Engineer: The target is centromere protein X from Otophysi, a group of fishes. It is a small histone-fold protein that works at centromeres. The binder is an antibody Fv, with a heavy chain (HC) and a light chain (LC).
Target sequence: MAGQEREVVFKKETVSKLLMMFFKDDKSKVSNDTVILMAEMLRIFVIEATRRAIKQAENEDCVGVDLEHVEKILPQLLLDF
Starting Fv, HC then LC: VH: QVQLVQSGAEVKKPGSSVKVSCKASGGSLSNFAVSWVRQAPGQGLEWMGWIHLGAGKTNYAQKFQGRVIITADESSNTAYMELNSLKSEDTAVYYCAKRLTILELFLESRTGRKFDIWGQGTMVTVSS VL: DIVLTQTPLSLPVSLGDQASISCRSSQSLEGQSVYTQLHWYLQKPGQSPKLLIYKVSDRASGVPDRFSGSGSGTDFTLKISRVEAEDLGVYFCSQAVPGESVTFGAGTKLELK

Predicted structure:
């Protein structure tokens, strides 16, 4: 069964500006492909963290995801990422 | 590119121990986890555990808990697998392999760079 | 542990044939990670296993497009559209679900008739 899901993405402008903050030369640029790659990578990280935090909350019989669930899964997530 | 080179073949008696080394080059063991996998002659692959030196963490498959010790040394950039109380059933080729991460799976699909790295294998024969 | 069951265990072929290998897991491999971490390895005689297909369907770098992977949930398939001599060897599926031990299928030996 095929379905369509609306894809939620980070704004390219935001990612571009963050990357540009670390250039010493105002004329340096970050390629569009680089911005797209970084935005996709950030999205993947958030989805992974969210899925793990949901599982953590379920294991603790919580109805929602709270800060402590994210805190509990982050150390292992950073090793797996 | 990371490379993993293992120590040479060993012949051991039942009841003894073996320690296989896995030296990394082209990258620091502090930056990735190393898994150990074995393969008995004519049989499939069996995961034994992993170590992430930089995080100070190890994990063992339940079958090997209590018999296997996985360590690593930063100064020599070498991981080790020691298997104790050897039996004839432990005769196998022992591999070390770099563990693939989520980011590496993403990067390979986007860039075509290879992150799958295995050592050449170490034959350990246990016989009386 | 998650059990992976491969079929067939031996697959005799002629060069140029299509080949299909099944891997079934004892539980769903989806939902706990952004990726379904079901991978396929090829081990040629005397060599270490090498990654062939990762994340169900993505070809590892340098793997020709005659190899394809598919599946979801508990059912996964590796296909070779036209078998060549360099494709002979043992194929393993593997799962690396976060929070689970890594496991492998028993292997499928692709060999000449």
């Amino acid at each position: 069964m095929a379905g369509q899901e609306r894809e939620v993405v980070f704004k390219k402008e935001t990612v571009s500006k963050l990357l540009m903050m670390f250039f010493k030369d105002d004329k340096s640029k970050v390629s569009n492909d680089t911005v797209i790659l970084m935005a996709e990578m950030l999205r993947i990280f958030v989805i992974e963290a969210t899925r793990r935090a949901i599982k953590q909350a379920e294991n603790e019989d919580c109805v929602g995801v709270d800060l402590e669930h994210v805190e509990k899964i982050l150390p292992q997530l950073l090793l797996d990422f | 590119q990371v490379q993993l080179v293992q120590s040479g073949a060993e012949v051991k008696k039942p009841g003894s121990s073996v320690k296989v080394s896995c030296k990394a080059s082209g990258g620091s063991l502090s930056n990735f986890a190393v898994s150990w996998v074995r393969q008995a002659p004519g049989q499939g692959l069996e995961w034994m555990g992993w170590i992430h030196l930089g995080a100070g963490k190890t994990n063992y498959a339940q079958k090997f808990q209590g018999r296997v010790i996985i360590t690593a040394d930063e100064s020599s950039n070498t991981a080790y697998m020691e298997l104790n109380s050897l039996k004839s059933e432990d005769t196998a080729v022992y591999y070390c392999a770099k563990r693939l991460t989520i980011l590496e799976l993403f990067l390979e699909s986007r860039t075509g760079r290879k992150f799958d790295i295995w050592g050449q294998g170490t034959m350990v024969t246990v016989s009386s | 542990d998650i059990v992976l069951t491969q079929t067939p265990l031996s697959l005799p072929v002629s060069l140029g044939d299509q080949a299909s290998i099944s891997c079934r897991s004892s539980q769903s491999l989806e939902g706990q990670s952004v990726y379904t971490q079901l991978h396929w390895y090829l081990q040629k005689p005397g060599q270490s296993p090498k990654l062939l297909i990762y994340k169900v369907s993505d070809r590892a770098s340098g793997v020709p497009d005659r190899f394809s992977g598919s599946g979801s949930g508990t059912d996964f398939t590796l296909k070779i559209s036209r078998v060549e001599a360099e494709d002979l060897g043992v194929y393993f599926c593997s799962q690396a679900v976060p929070g689970e031990s890594v496991t492998f299928g028993a292997g499928t030996k692709l060999e000449l008739k």
Where does the starting Fv sit?

Analyst: Both the structures and the outcomes we discuss are computed; nothing here has been measured. Numbering simply runs along each chain as shown.

The modelled site is a helical surface plus the C-terminal tail. It has a greasy part (target L37, M41, I44, I47, L79, F81) and a charged rim (target E40, E48, R51, R52, K55, D80).

HC CDR-H3 does most of the work. R99 forms a salt bridge with target D80, and the T101 side chain hydrogen-bonds to the backbone of target F81. I102 and L103 pair backbone to backbone with target D80 and F81. F106 covers target L37, E40, M41 and I44, and R110 forms a salt bridge with target E40. HC H52, A55 and K57 from CDR-H2 rest on target L79. On LC, G31, S33 and V34 line target R51, E48, I44 and I47, while P98 lies against target R52.

Engineer: Start with HC R99P/R110L and LC P98I. Is binding preserved, improved or reduced?

Analyst: Reduced, by prediction, so the parent stays as it was. P99 has no steady contact with the target, and L110 only grazes target L37, so the salt bridges to target D80 and E40 both disappear. I98 still lies on target R52. The likely reason is the loss of two charge pairs, though the variant can't say which one matters more.

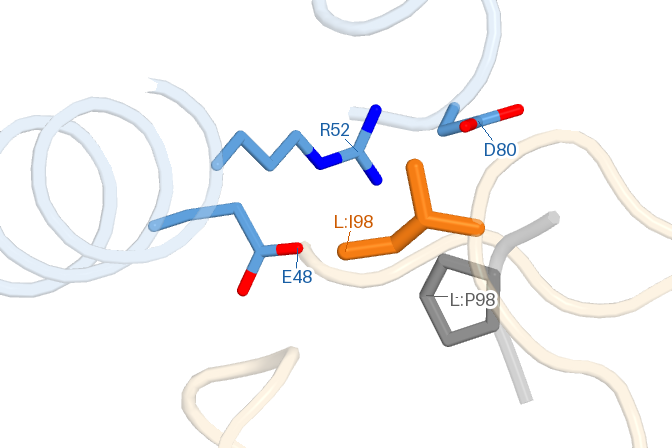
LC P98I near target E48, R52 and D80, with the old side chain in gray, the new one in orange and target residues in blue. In every panel, a dashed line is a polar contact in that particular model; the text counts only contacts that most of the models share.

Engineer: Next, HC T101N with LC Q32G/Y35F. Is complex formation favoured or disfavoured?

Analyst: Disfavoured, in the model's view, and the parent is kept. T101 touches target D80 and F81 and bonds to the F81 backbone, whereas Q32 and Y35 make only marginal contacts. The variant's placement isn't reliable, so its new contacts can't be read. One inference is that asparagine, though polar, lacks the methyl group threonine can rest on F81.

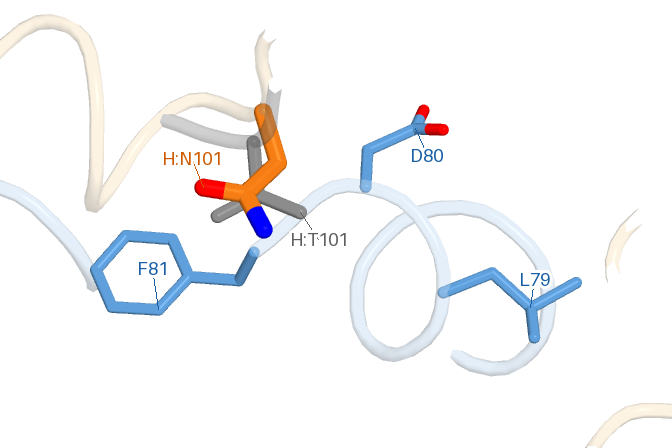
HC T101N beside target L79, D80 and F81.

Engineer: Does HC T101D with LC G31K/V34T improve binding?

Analyst: No, the prediction is much worse binding, and the parent doesn't change. Again the model gives no dependable placement. In the parent, T101 holds the tail, the G31 backbone bonds to target R51, and V34 rests on target I44 and I47. Charge is a plausible culprit: D101 would sit by target D80, and K31 by target R51, each pairing like with like.

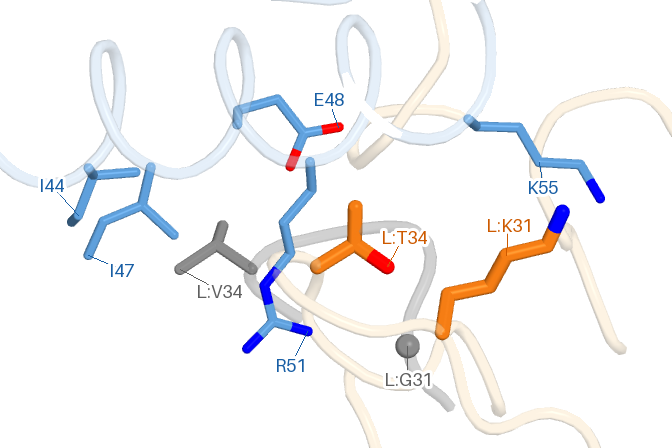
LC V34T and G31K, with the variant laid onto the earlier design's pose, near target I44, I47, E48, R51 and K55.

Engineer: With HC L103Y/F106T, does the binder become less sticky toward the target?

Analyst: Yes, far less sticky as predicted, so these substitutions are dropped. L103 rests on target M41 and F81, and F106 covers the greasy patch around target L37, M41 and I44. No trustworthy pose shows what replaces them. Threonine is smaller and more polar than phenylalanine, so it probably covers that patch poorly; the part played by Y103 is unclear.

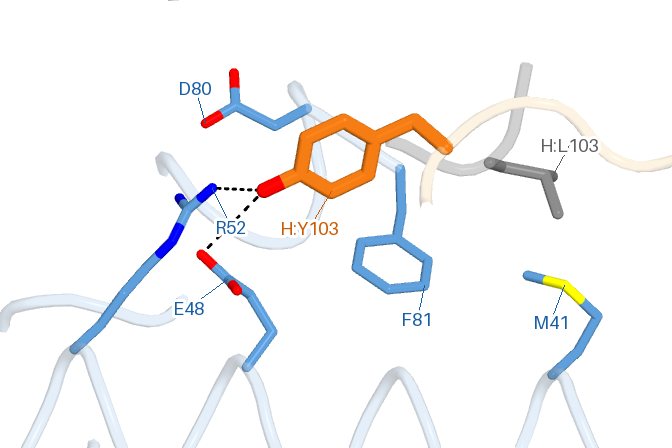
HC L103Y near target M41, E48, R52, D80 and F81.

Engineer: Now HC F106Y with LC G31R/S33E. Is binding preserved, improved or reduced?

Analyst: Sharply reduced, according to the prediction, and the parent stands. The modelled complex is too uncertain to list new contacts. In the parent, G31 and S33 hydrogen-bond to target R51 and E48. The substitutions put arginine by R51 and glutamate by E48, so repulsion on the LC side is a reasonable inference. F106Y can't be judged separately.

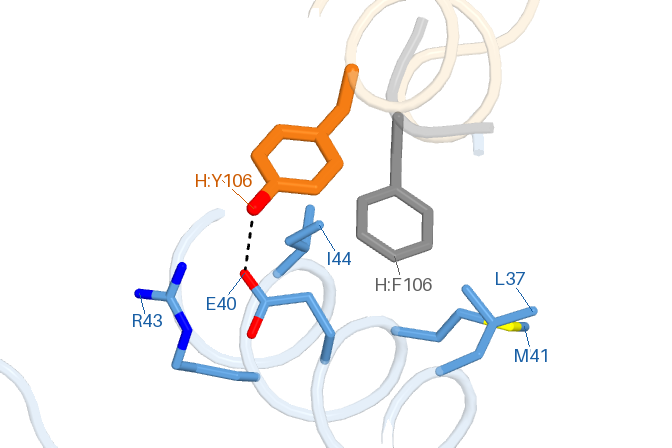
HC F106Y near target L37, E40, M41, R43 and I44.

Engineer: Is complex formation favoured or disfavoured by HC I102R/R110L?

Analyst: Strongly disfavoured in the computation; the parent remains. I102 rests on target E48 and F81 and pairs through its backbone with target D80, while R110 forms the salt bridge with target E40. The variant has no well-defined pose. A charged arginine is probably a poor substitute for isoleucine against F81, and L110 can't form a salt bridge at all.

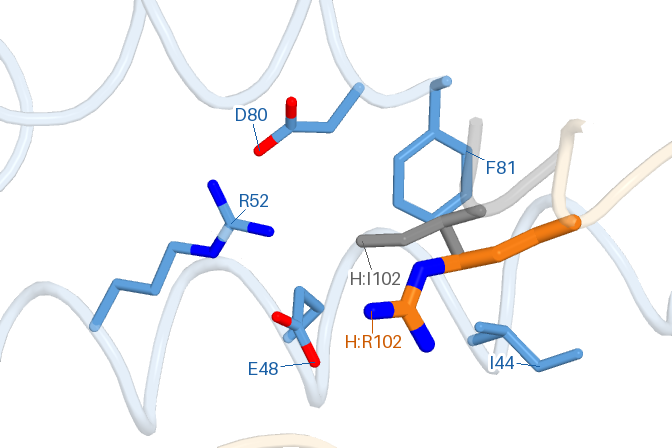
HC I102R near target I44, E48, R52, D80 and F81.

Engineer: Does HC R113E with LC Q32L/Q37L improve binding?

Analyst: Yes, it is predicted to, and this variant becomes the new parent. The contacts don't explain why. HC 113 and LC 37 have no steady contact with the target before or after. Q32 skims target E48, R51, R52 and K55, while L32 skims only R51. The three substitutions go forward together, with none singled out for credit.

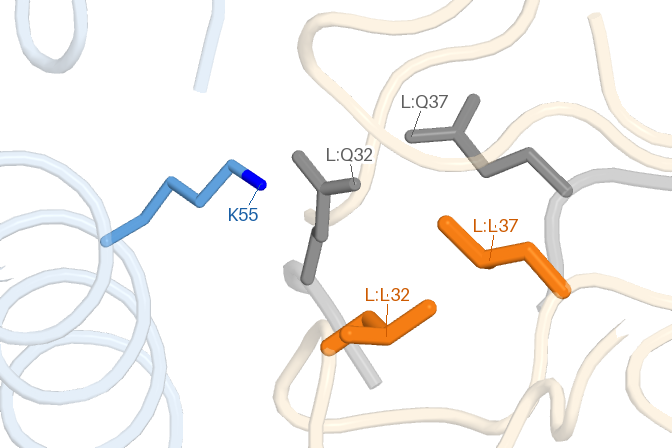
LC Q32L and Q37L, with target K55 drawn.

Engineer: Onto that parent go HC R110Y and LC Y35S. Does the binder become less sticky?

Analyst: Yes, less sticky by prediction, so the parent holds. Y110 keeps the contact with target L37 but loses the salt bridge to target E40. S35 gives up a faint touch on target I44. HC I102 gains contact with target D80, and the S33 backbone gains a bond to target R51, yet neither makes up the difference. The missing charge pair is the likeliest cause.

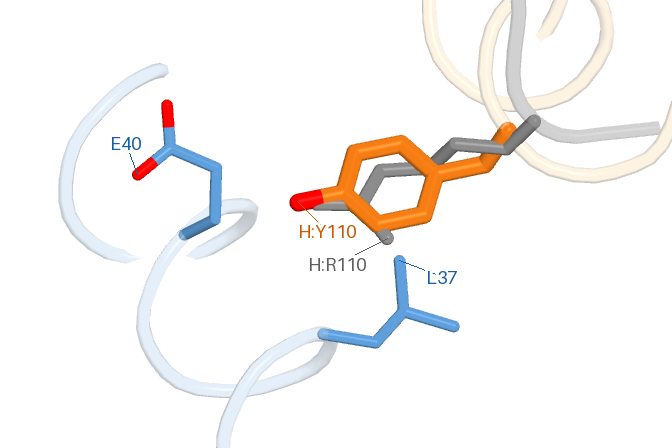
HC R110Y beside target L37 and E40.

Engineer: What about HC L103P with LC S33D/P98A: is binding preserved, improved or reduced?

Analyst: Reduced, the model predicts, and the parent is retained. P103 still touches target M41 and F81 but loses the backbone pairing with F81, and T101 lets go of F81 too. On LC, D33 gains a salt bridge with target R52 but sits close to target E48, which carries the same charge. A98 stays on R52, and G99 picks up target Q76. The weakened hold on the tail probably outweighs these LC gains.

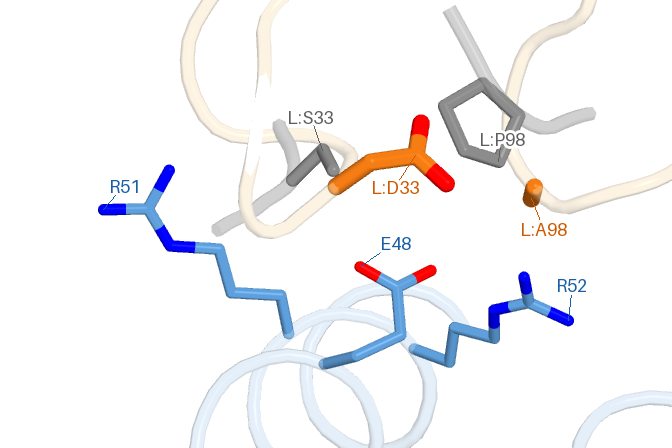
LC S33D and P98A near target E48, R51 and R52.

Engineer: Is complex formation favoured or disfavoured by HC T111L with LC G31D?

Analyst: Favoured, on the prediction, and both substitutions join the parent. HC 111 has no steady contact with the target either way. At LC 31, the glycine's backbone bond to target R51 gives way to a salt bridge between D31 and the same arginine. Opposite charges fit this spot, so D31 is the likelier contributor, though the pair was not separated.

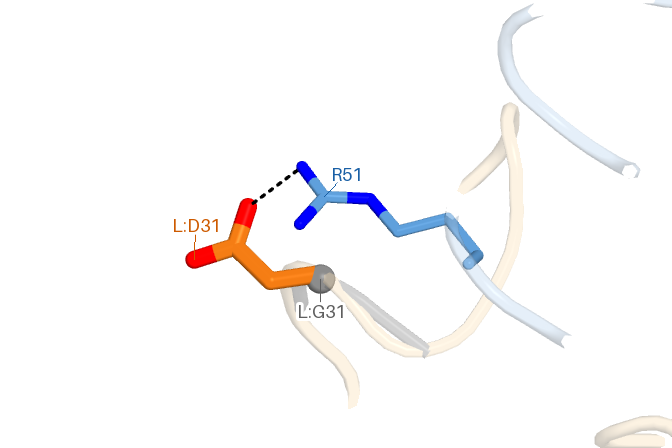
LC G31D facing target R51.

Engineer: Does HC G54W/F106L improve binding?

Analyst: No, it is expected to bind worse, and the parent is unchanged. The contacts don't readily show why. W54 gains target L79, L106 still reaches target L37, E40, M41 and I44, and L107 adds a touch on L37. The only listed loss is LC V34's contact with target E48. Leucine does lack phenylalanine's aromatic ring, which may matter here.

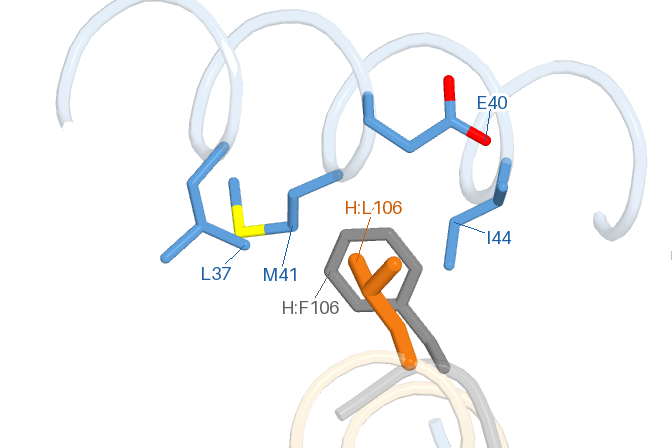
HC F106L near target L37, E40, M41 and I44.

Engineer: Three on LC: A96D/P98Y/V102P. Does the binder become less sticky?

Analyst: No, it becomes stickier in the prediction, and this is the parent from here on. Positions 96 and 102 have no steady contact with the target. Y98 lies on target R52 as P98 did, adds target Q76, and bonds through its backbone to target K55. HC I102 regains its backbone pairing with target D80, while LC E100 loses a salt bridge with K55. Tyrosine's larger aromatic surface probably helps, but the three changes come as a set.

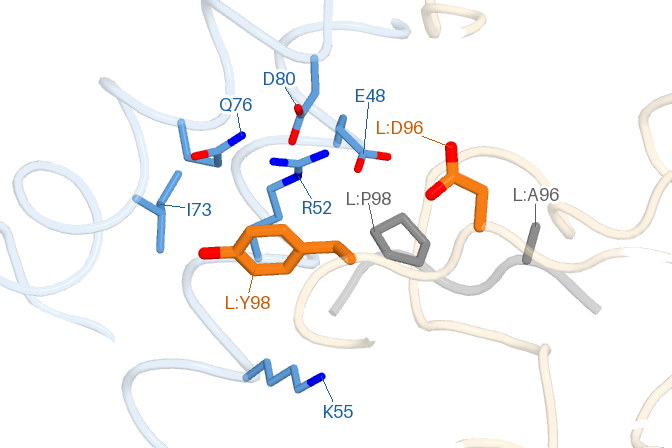
LC P98Y and A96D near target E48, R52, K55, I73, Q76 and D80.

Engineer: Now HC T101P/L103Y. Is binding preserved, improved or reduced?

Analyst: Greatly reduced, by prediction, so the parent carries on. Y103 keeps both the backbone pairing and the contact with target F81. P101, however, only skims target D80 and F81, and the side-chain bond to the F81 backbone is gone. Proline has no hydroxyl to make that bond, which makes T101P the more likely problem.

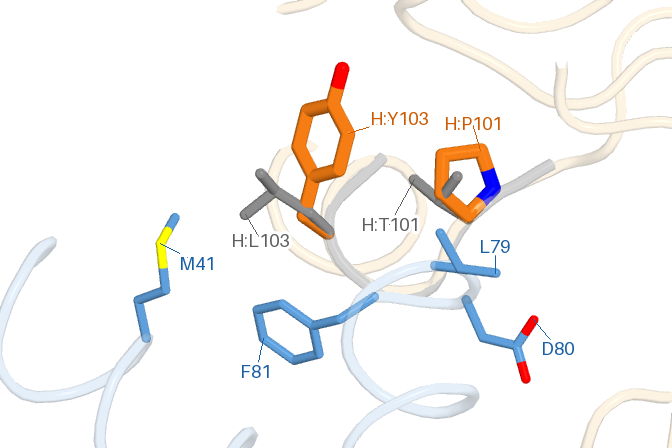
HC L103Y and T101P near target M41, L79, D80 and F81.

Engineer: Is complex formation favoured or disfavoured by HC F106W with LC Y35F/Y98D?

Analyst: Heavily disfavoured, the model suggests, and the parent stays put. W106 reaches the same four target residues as F106, and F35 still just grazes target I44. The visible change is at LC 98, where aspartate forms a salt bridge with target K55 but loses R52, Q76 and the backbone bond. One charge pair probably doesn't repay the lost tyrosine surface, though W106 may also fit less well than its contacts suggest.

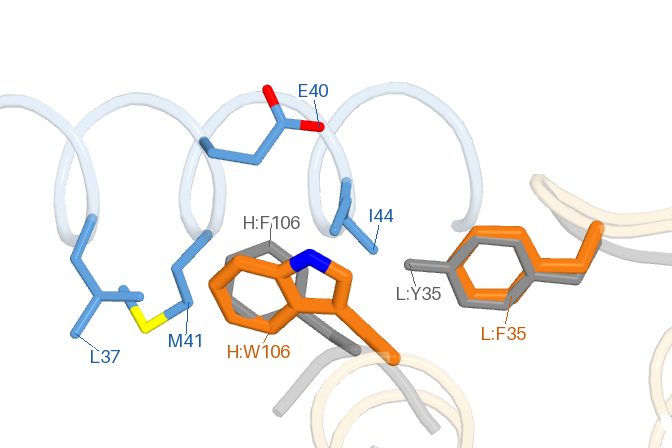
HC F106W and LC Y35F near target L37, E40, M41 and I44.

Engineer: Does HC F106G with LC Y35M improve binding?

Analyst: No, it is predicted to make binding much worse, and the parent is kept. G106 is left with a faint touch on target I44. HC I102, L103 and L107 pick up target D80, M41 and L37, but LC D31, V34 and Y98 each lose a contact. Glycine has no side chain to cover the greasy patch, which is the simplest explanation.

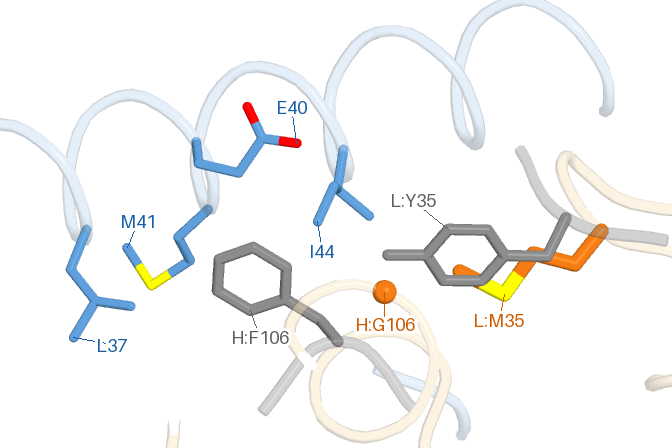
HC F106G and LC Y35M near target L37, E40, M41 and I44.

Engineer: And HC F106L with LC Y35F/Y98R: does the binder become less sticky?

Analyst: Yes, much less sticky as modelled, and the parent remains in place. Here L106 reaches only target E40 and I44, and HC L103 loses its backbone pairing with target F81. R98 touches target R52 and D80 but loses Q76 and the bond to K55. Arginine beside R52 puts two positive charges together, a likely part of the penalty.

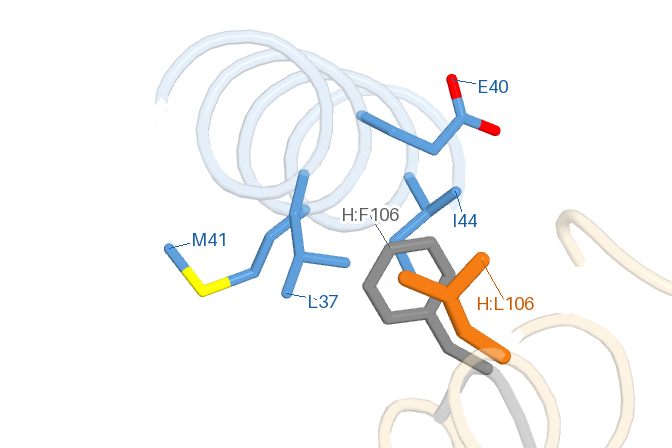
HC F106L near target L37, E40, M41 and I44.

Engineer: HC T101S with LC D31G/Y98F. Is binding preserved, improved or reduced?

Analyst: Reduced, on the prediction, so the parent survives. S101 and G31 only brush their old partners, and the D31 salt bridge with target R51 is gone. F98 keeps target R52 but loses Q76 and the bond to K55. Elsewhere, HC H52, R99 and I102 lose their contacts with target L79 and D80. Losing the charge pair at R51 is a plausible factor among several.

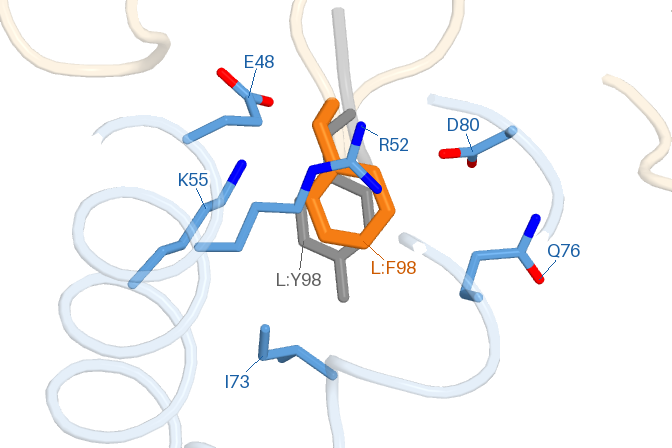
LC Y98F near target E48, R52, K55, I73, Q76 and D80.

Engineer: Which design is the overall best, then?

Analyst: The current parent, predicted to bind far better than the start. It carries HC T111L/R113E and LC G31D/Q32L/Q37L/A96D/P98Y/V102P.
Final sequences, HC then LC: VH: QVQLVQSGAEVKKPGSSVKVSCKASGGSLSNFAVSWVRQAPGQGLEWMGWIHLGAGKTNYAQKFQGRVIITADESSNTAYMELNSLKSEDTAVYYCAKRLTILELFLESRLGEKFDIWGQGTMVTVSS VL: DIVLTQTPLSLPVSLGDQASISCRSSQSLEDLSVYTLLHWYLQKPGQSPKLLIYKVSDRASGVPDRFSGSGSGTDFTLKISRVEAEDLGVYFCSQDVYGESPTFGAGTKLELK

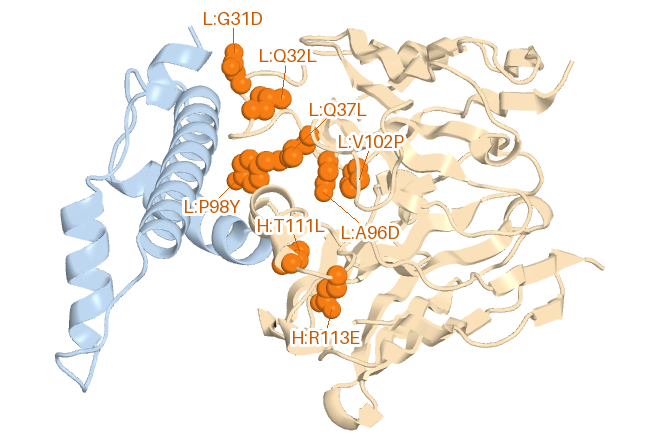
The whole final complex, with the target in pale blue, the binder in pale orange and the side chains that differ from the start as orange spheres.

Engineer: What does this target want from a binder?

Analyst: The predictions favor four things.

First, hold the C-terminal tail with CDR-H3. Threonine at HC 101 outranks every variant carrying N, D, P or S there, always alongside other changes. I102 and L103 supply greasy contact and backbone pairing with target D80 and F81. Arginine at 102 and proline at 103 appear only in losing variants. Tyrosine at 103 does too, although it can keep the L103 contacts.

Second, fill the patch around target L37, M41 and I44 with a large aromatic side chain. Phenylalanine at HC 106 is the best seen; T, Y, L, W and G all come in losing variants. W and L can reach the same residues and still lose, so contact alone doesn't settle it.

Third, match the charges. An acidic residue at LC 31 suits target R51, while K or R there risks repulsion. Near target E48, a small polar serine at LC 33 is favored over D or E. HC R99 suits target D80. HC R110 is worth keeping, since L and Y there only lose, but its salt bridge with target E40 is absent from the final model, which shows just contact with L37.

Fourth, lay a tyrosine at LC 98 across target R52 and Q76. D, R and F in its place all come with weaker predicted binding.

Some doubt remains. The substitutions at HC 111 and 113 and LC 32, 37, 96 and 102 came in with winning groups but make little or no direct contact, so their individual value is unknown.